# Tuning a minibinder against creatinine amidohydrolase

The target is creatinine amidohydrolase from Candidatus Bathyarchaeota: MVQLAEVSWTDAQKLFAECDTVILPVGSTEQHGPHNPLGTDHLIAAAFSREVGDRTGVPVLPVVPVGISEHHRQFPGTLWVPPDVFRDYMLSVALAACSHGARKVLFFNGHGGNTAALVEVAGALRRDYDVFAAVLMTFPPGVDGHAGSKETSMNLLYHGHLVKMDRAVDQTQDTHLGPLPMTGIGRLGPMDFPWDTIDLTPTGVLGGAGKRIVSTTATRKTGEEIMGPFTEEVVKLVEAIKAADADELLSKPHKAG

The starting binder has 63 residues: MSKPKRMKIDFLLRLSARFAGGPLTPAERRRALAKLEAMTEDDLRSLIRDFMRNKADVREYIE

Here is the predicted structure of the unmutated complex.
């Protein structure tokens, strides 16, 4: 049993004595279209992390269910915290695990809006606390848009009873921010801007400018096809990180003159 | 004192509770805090490295 929330402190004592690596799942509570649960990101992160933990023996911390989601705030049910609160919270949770013996912290992130903040936290852990830390998105590259068919398929795989496919919609994202043509989600040519989802889509299903995001064709089988190979890749990497000497993963000393 | 500095100090004190020698007494904790607050963040960073790699005790550094 490697789910920290499901064991007693005496079990946790043994887990930390035998393994210096932890998985810290984190996601969000935010709109994912009319058909997906608000918990999409944290539920996927928790389910994926449970499978990886069960296969590797790496302790899995309780999932963090709220992240940096203010850009979805106009859709009811979205919860968020400011980025500085999120960074402080995630660093604090990681350091608590490190006080028990963890030397490697793997953030399993279900939400793209968290990524920049988590990279900063991982940097602080590595440089200031002599703790190896890394950030993983809990799905492979190429998952389309937000609440599209691939993400909906992952929900069907892990918690299909929460998905209301009869409410799924396909959505074409708006092409302009006022008079300005957009060239992607939050992009004005070479420039990024801090978009809100309601600027781009009335349903919450979104992709790049002018891109039609298809959610109505999602299936559990597609979820298996996406997550099966990805899970195998992540398990192998986590096993390699678990086996590595933590000191070899950390920054080398300053150059001498 | 900056928040990053406070977090480093708190972490060092927590590590001392984990290692052999048991929890700090109130007197030891006061001396440790005074010494750690006087250090620069670079010194604290180096001390954390020593603790993490060598399982050092804050008591070794508060004499």
């Amino acid at each position: 049993m490697v789910q920290l929330a499901e064991v007693s402190w005496t079990d946790a004592q043994k887990l930390f004595a035998e393994c210096d690596t932890v998985i810290l799942p984190v996601g969000s509570t935010e709109q994912h279209g009319p058909h997906n649960p608000l918990g999409t990101d944290h539920l996927i992160a928790a389910a994926f992390s449970r499978e990886v933990g069960d296969r590797t023996g790496v302790p899995v911390l309780p999932v963090v269910p709220v992240g940096i989601s203010e850009h979805h705030r106009q859709f009811p049910g979205t919860l968020w915290v400011p980025p500085d609160v999120f960074r402080d919270y995630m660093l604090s949770v990681a350091l608590a695990a490190c006080s028990h013996g963890a030397r490697k912290v793997l953030f399993f992130n279900g939400h793209g809006g968290n990524t920049a903040a988590l990279v900063e936290v991982a940097g602080a852990l590595r440089r200031d606390y002599d703790v190896f830390a890394a950030v993983l998105m809990t799905f492979p590259p190429g998952v389309d848009g937000h609440a599209g068919s691939k993400e909906t398929s992952m929900n069907l795989l892990y918690h299909g009873h929460l998905v209301k496919m009869d409410r799924a919609v396909d959505q074409t994202q708006d092409t302009h921010l006022g008079p300005l043509p957009m060239t992607g989600i939050g992009r004005l040519g070479p420039m990024d801007f801090p978009w809100d989802t309601i600027d781009l889509t009335p349903t919450g299903v979104l992709g790049g400018a002018g891109k039609r995001i298809v959610s109505t064709t999602a299936t559990r089988k597609t979820g298996e096809e996406i997550m099966g190979p990805f899970t195998e890749e992540v398990v192998k990497l986590v096993e390699a990180i678990k086996a590595a000497d933590a000191d070899e993963l950390l920054s080398k000393p300053h150059k001498a003159g | 004192m900056s928040k990053p500095k406070r977090m480093k100090i708190d972490f060092l004190l927590r590590l001392s509770a984990r290692f052999a020698g048991g929890p700090l007494t109130p007197a030891e904790r006061r001396r440790a805090l005074a010494k750690l607050e006087a250090m620069t963040e670079d010194d604290l960073r180096s001390l954390i490295r020593d603790f993490m790699r060598n399982k050092a005790d804050v008591r070794e550094y508060i004499e």

The site spans target residues D88 to R103 and R127 to V131, plus the area around D247. It combines hydrophobic surface (L91, L95, C98, Y129) with several aspartates. The binder meets it with helix 1 (K3, M7, K8, F11, R18) and helix 3 (R45, I48, R49, M52, R53).

No experiments stand behind these structures or binding outcomes; all are computed. Each design is compared with the baseline, the best design so far.

## M7I

Judged against the starting binder, M7I is predicted to diminish binding. Both side chains rest against target L91 from helix 1, so no contact is lost. Isoleucine branches close to the backbone and may suit this helical position less well than flexible methionine.

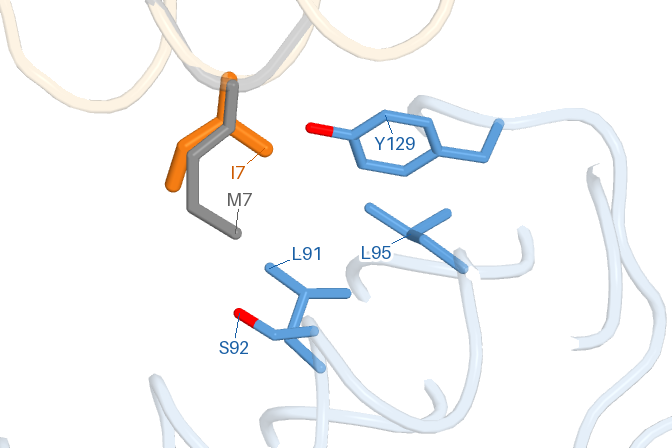
M7I near target L91, S92, L95 and Y129, with the old side chain gray, the new one orange and target residues blue. Here and below, any dashes link polar atoms that lie close in one sampled model; the text follows the consensus of the predictions, so the two can differ.

## R14M

If R14M is introduced, binding is expected to stay about the same. In helix 1, R14 only grazes target A96 and S99, while methionine settles against S99. The closer contact brings no clear benefit, so the baseline stands.

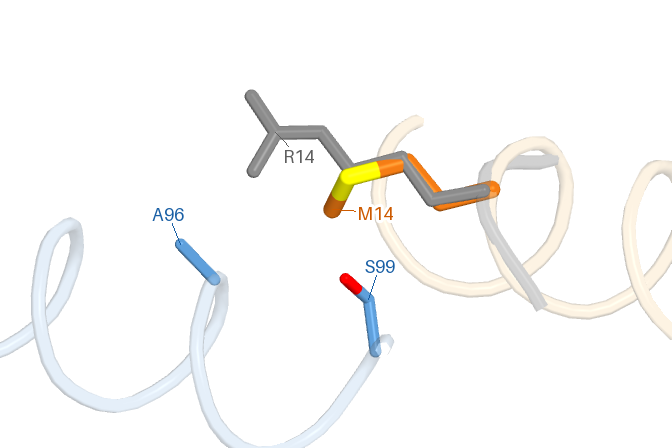
R14M beside target A96 and S99.

## R53Y

Relative to the baseline, R53Y sharply lowers predicted affinity. R53 in helix 3 forms salt bridges with target D130 and D247, despite the nearby positive charge of target R103. The variant cannot be placed reliably, plausibly because neutral tyrosine cannot replace either bridge.

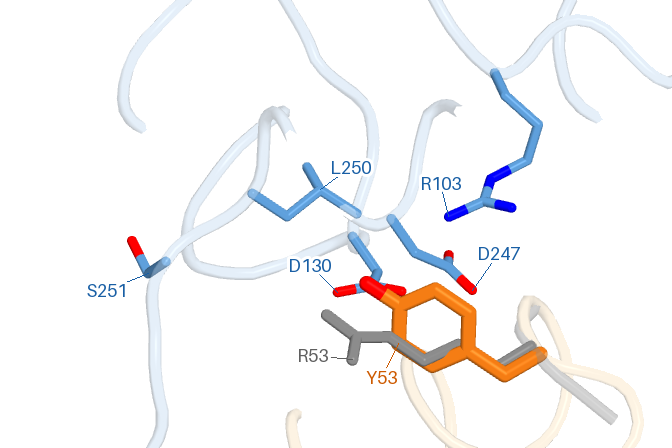
R53Y overlaid on the earlier pose, near target R103, D130 and D247.

## K3F

K3F confers weaker predicted binding than the baseline. Phenylalanine still touches target D88 but gives up lysine's salt bridge, and a new contact between binder R18 and target G101 does not compensate. Charge seems to matter more than bulk at this end of helix 1.

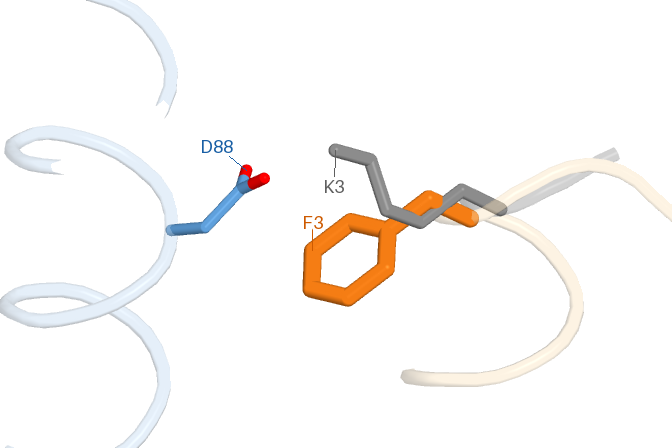
K3F beside target D88.

## K8I, R45M and R49W

If K8I, R45M and R49W go in together, binding is expected to weaken greatly. Binder K8 and R45 form salt bridges with target D128, and R49 with target D130. The variant has no dependable pose. Putting hydrophobic groups against these acids is the likely problem, though no single change can be blamed.

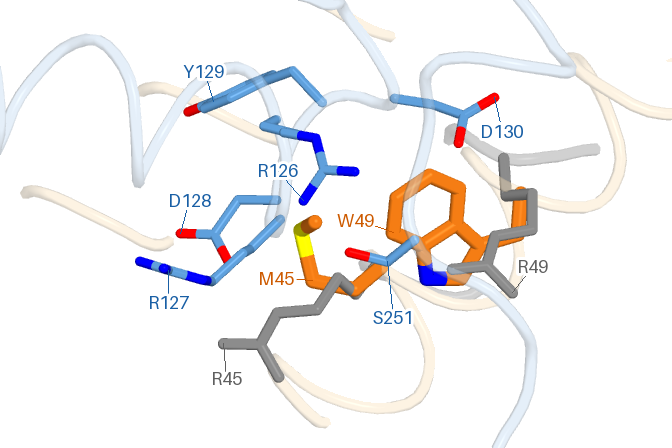
R49W and R45M overlaid on the earlier pose, near target R127, D128, Y129 and D130.

## M7Q, R14M and F19H

Together, M7Q, R14M and F19H raise predicted affinity. Position 7 trades packing against target L91 for a hydrogen bond to target D88, a natural partner for glutamine's amide. M14 meets target S99, while position 19 has no lasting contact before or after. R14M alone was neutral, which points to the other changes or the combination. All three enter the baseline.

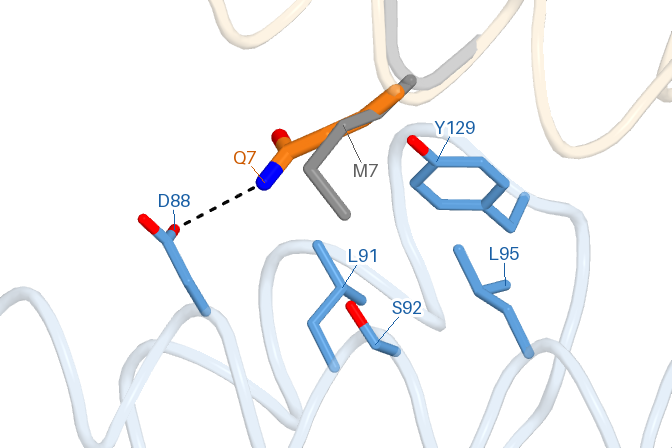
M7Q near target D88, L91, S92 and L95.

## K3P, M14I and R18A

Judged against the new baseline, K3P, M14I and R18A greatly diminish predicted binding. They remove the lysine paired with target D88, the methionine against target S99 and an arginine brushing target C98 to G101. No reliable pose emerges. The lost charge pair is one suspect, and proline may also disturb helix 1.

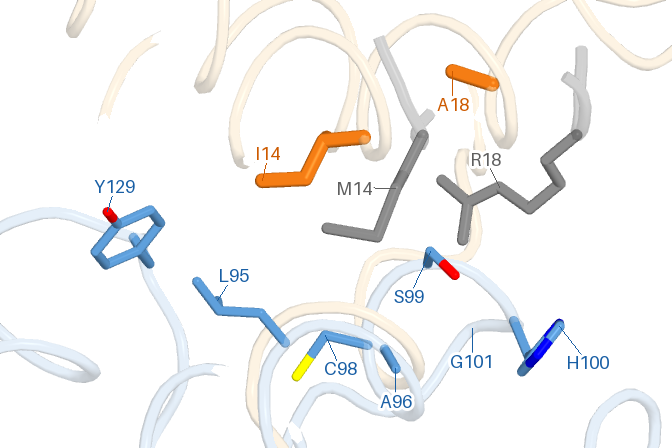
R18A and M14I overlaid on the earlier pose, near target C98, S99, H100 and G101.

## K8R, L15F and R18I

With K8R, L15F and R18I introduced, binding is expected to weaken. R8 keeps lysine's interactions with target D128 and Y129, and positions 15 and 18 still only skim the surface. Binder H19 gains a hydrogen bond to the backbone of target S99, while K3 loses packing against target D88. These mixed shifts identify no clear cause.

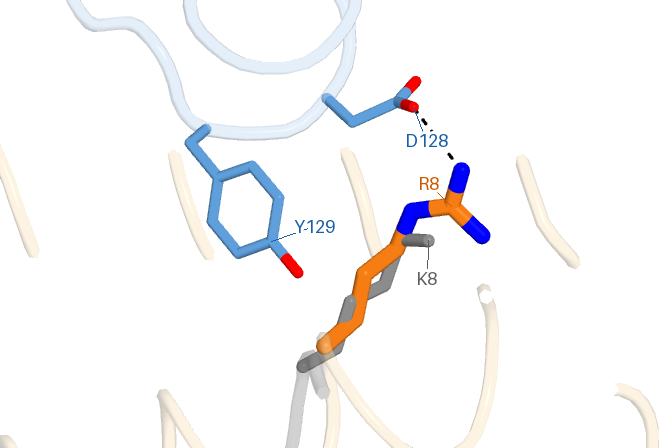
K8R beside target D128 and Y129.

## F11L

Relative to the baseline, F11L lowers predicted affinity. F11 in helix 1 nestles against target L95, C98 and Y129, whereas leucine touches S99 and Y129. Binder Q7 also loses its hydrogen bond to target D88, and K8 its salt bridge to target D128. The larger ring probably fills this hydrophobic patch and positions the helix for its polar contacts.

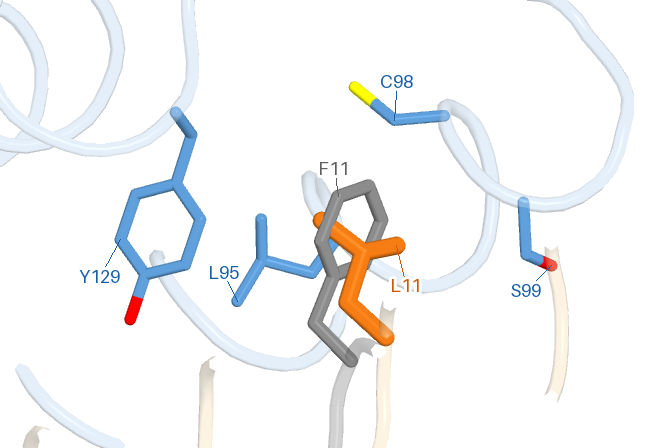
F11L among target L95, C98, S99 and Y129.

## S16M

S16M confers improved predicted binding and is carried forward. Neither residue has a persistent target contact, so the interface does not explain the gain. Methionine favors helices more than serine does and may steady helix 1.

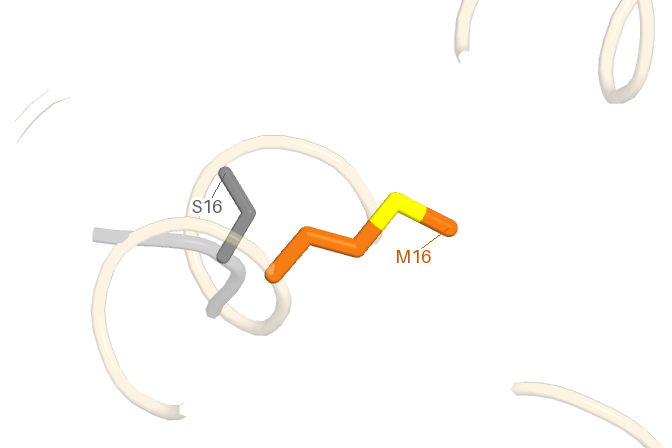
S16M, with no target residue close enough to draw.

## F11L, R45Q and R53E

If F11L, R45Q and R53E are introduced, binding is expected to fall steeply. The variant has no trustworthy pose. F11L was already unfavorable alone, R45Q removes a charge paired with target D128, and R53E puts an acid where target D130 and D247 would probably repel it.

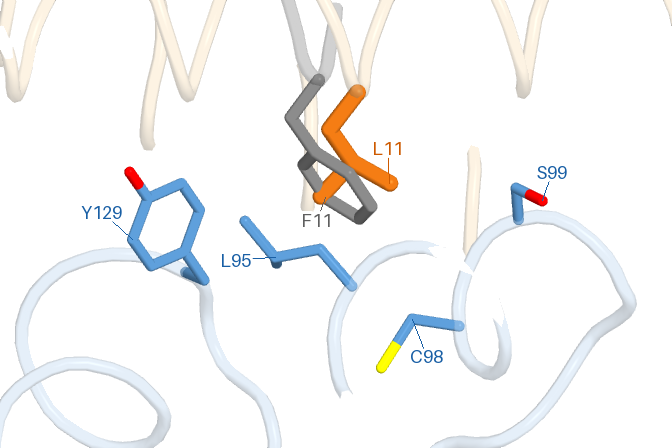
F11L with target L95, C98, S99 and Y129.

## Q7M, M16I and T40S

Q7M, M16I and T40S keep predicted affinity about level and are not retained. Position 7 swaps its hydrogen bond to target D88 for packing against target L91. Binder R49 gains a salt bridge to target D130, and M52 a contact with target R103. Position 16 and loop position 40 stay off the interface. Gains and losses may cancel, and the Q7 hydrogen bond appears replaceable.

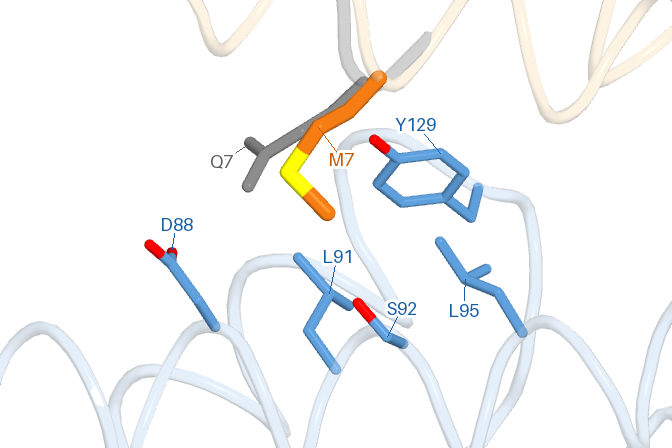
Q7M near target D88, L91, S92 and L95.

## D43E, S46D and Y61W

Judged against the baseline, D43E, S46D and Y61W improve predicted binding, and all are kept. Positions 43 and 46 in helix 3 and 61 in helix 4 make no sustained target contact before or after, leaving the gain unexplained. An effect on the binder's own fold is possible.

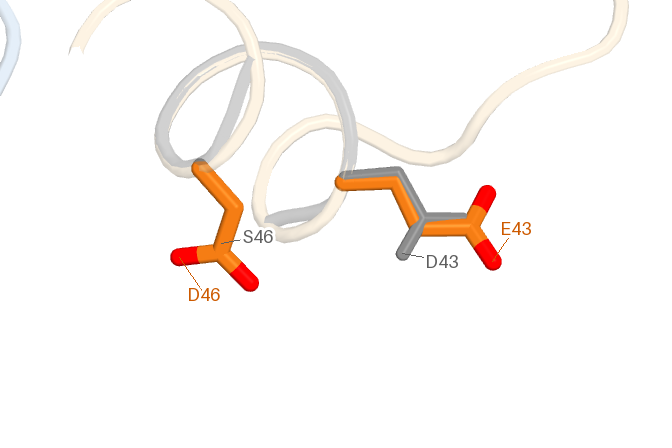
D43E and S46D, with no target residue near enough to show.

## K8D, M14Y and M52H

If K8D, M14Y and M52H go in, binding is expected to weaken greatly. In the baseline, K8 engages target D128 and Y129, M14 touches target S99, and M52 touches target D130. The variant's placement is uncertain. Repulsion between binder D8 and target D128 is plausible, but the two new rings may also contribute.

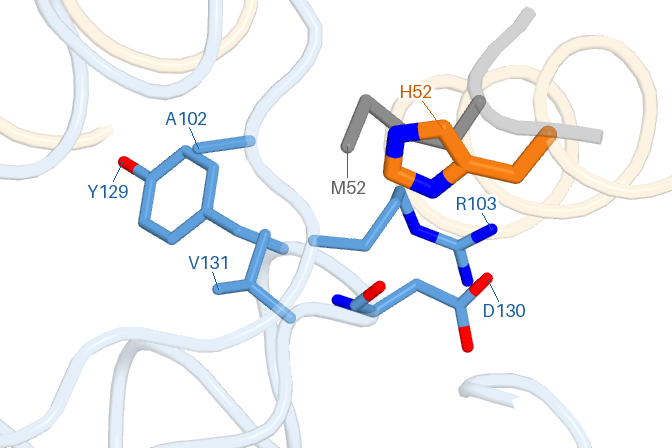
M52H near target R103, Y129 and D130.

## K3F, Q7M and V58Y

K3F, Q7M and V58Y sharply lower predicted affinity. Target D88 loses both its salt bridge from K3 and its hydrogen bond from Q7, though F3 still touches it. M7 lies against target L91 and S92, R49 gains target P253, and position 58 in helix 4 stays off the interface. Stripping D88 of both polar partners may explain the drop, although V58Y could contribute.

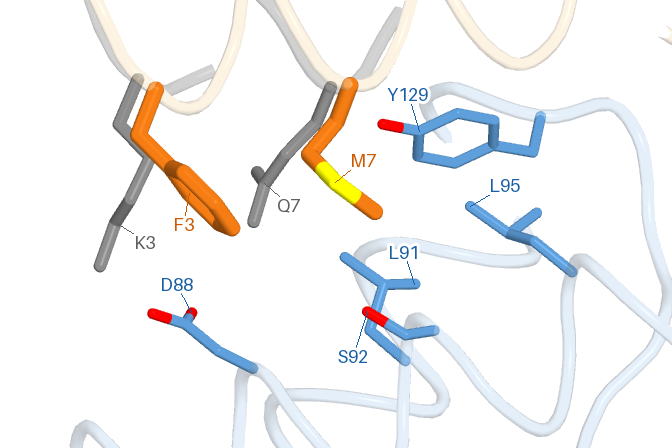
Q7M and K3F near target D88, L91 and S92.

## R18E, R49V and M52I

R18E, R49V and M52I confer much weaker predicted binding. R18 hydrogen-bonds to the backbone of target H100, whereas E18 merely brushes target S99, with which binder M14 loses contact. V49 still touches target D130, and position 52 shifts from D130 to target R103. Losing the backbone bond and two positive charges at an acidic site probably both matter.

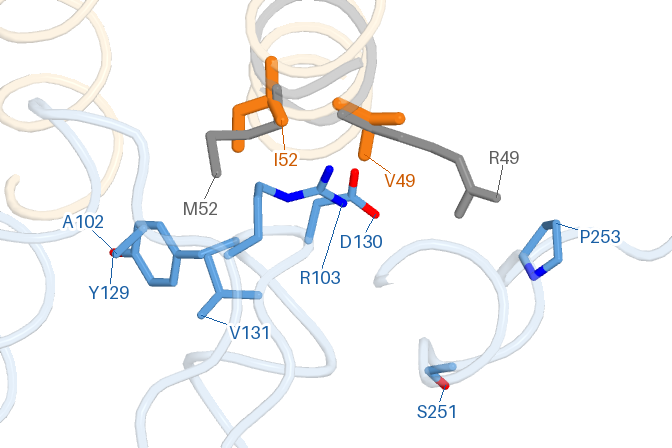
M52I and R49V near target R103, Y129, D130 and P253.

## P4A, K8R and R49K

With P4A, K8R and R49K introduced, binding is expected to weaken. Each position keeps its contacts: 4 grazes target Y129, 8 engages target D128 and Y129, and 49 meets target D130. However, binder Q7 loses its hydrogen bond to target D88, hinting that even changes that preserve charge can shift the fit.

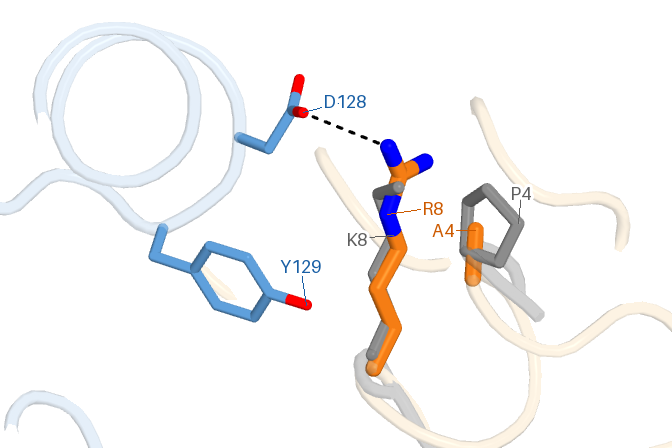
K8R and P4A beside target D128 and Y129.

## K3I, F11K and R49Y

Relative to the baseline, K3I, F11K and R49Y greatly lower predicted affinity. They remove the lysine paired with target D88, replace the ring against target L95, C98 and Y129 with a charge, and take an arginine away from target D130. No convincing pose results, plausibly because both the acidic and hydrophobic surfaces are now mismatched.

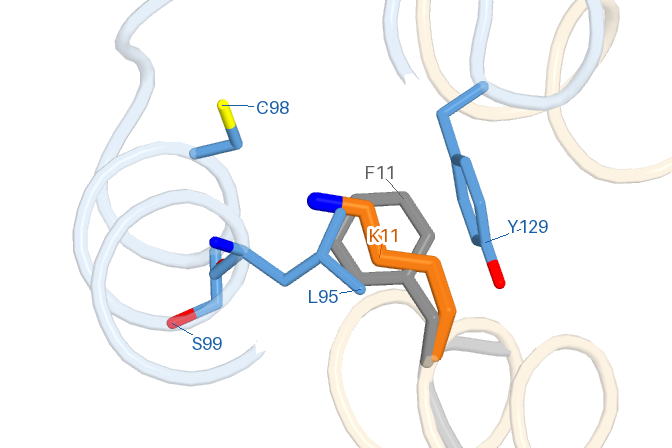
F11K overlaid on the earlier pose, among target L95, C98, S99 and Y129.

## The resulting binder

The best design carries M7Q, R14M, S16M, F19H, D43E, S46D and Y61W. It has a confidently modelled interface and is predicted to bind far better than the start.

Its sequence is: MSKPKRQKIDFLLMLMARHAGGPLTPAERRRALAKLEAMTEDELRDLIRDFMRNKADVREWIE

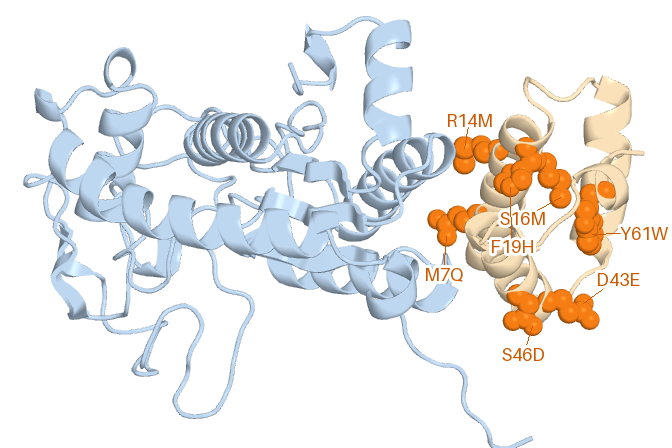
The final complex, with the target pale blue, the binder pale orange and side chains that differ from the start as orange spheres.

## What this target wants

The predictions favor a hydrophobic center flanked by positive charges. Binder F11 supplies an aromatic ring against target L95, C98 and Y129, with binder I48 also against Y129. Around them, K3 pairs with target D88, K8 and R45 with target D128, and R53 with target D130 and D247. Single changes support K3, F11 and R53, while the evidence for K8 and R45 comes from combinations.

In supporting roles, binder R18 hydrogen-bonds to the backbone of target H100, M14 meets target S99, and R49 and M52 lie against target D130. Position 7 appears to suit flexible glutamine or methionine better than isoleucine.

The predictions argue against neutralizing or reversing the positive charges, and against shrinking or charging F11. Both designs containing K8R also fare worse, so conservative swaps deserve checking. With the interface preserved, positions outside it are worth exploring, since S16M and the combination of D43E, S46D and Y61W improve predicted binding without any lasting target contact.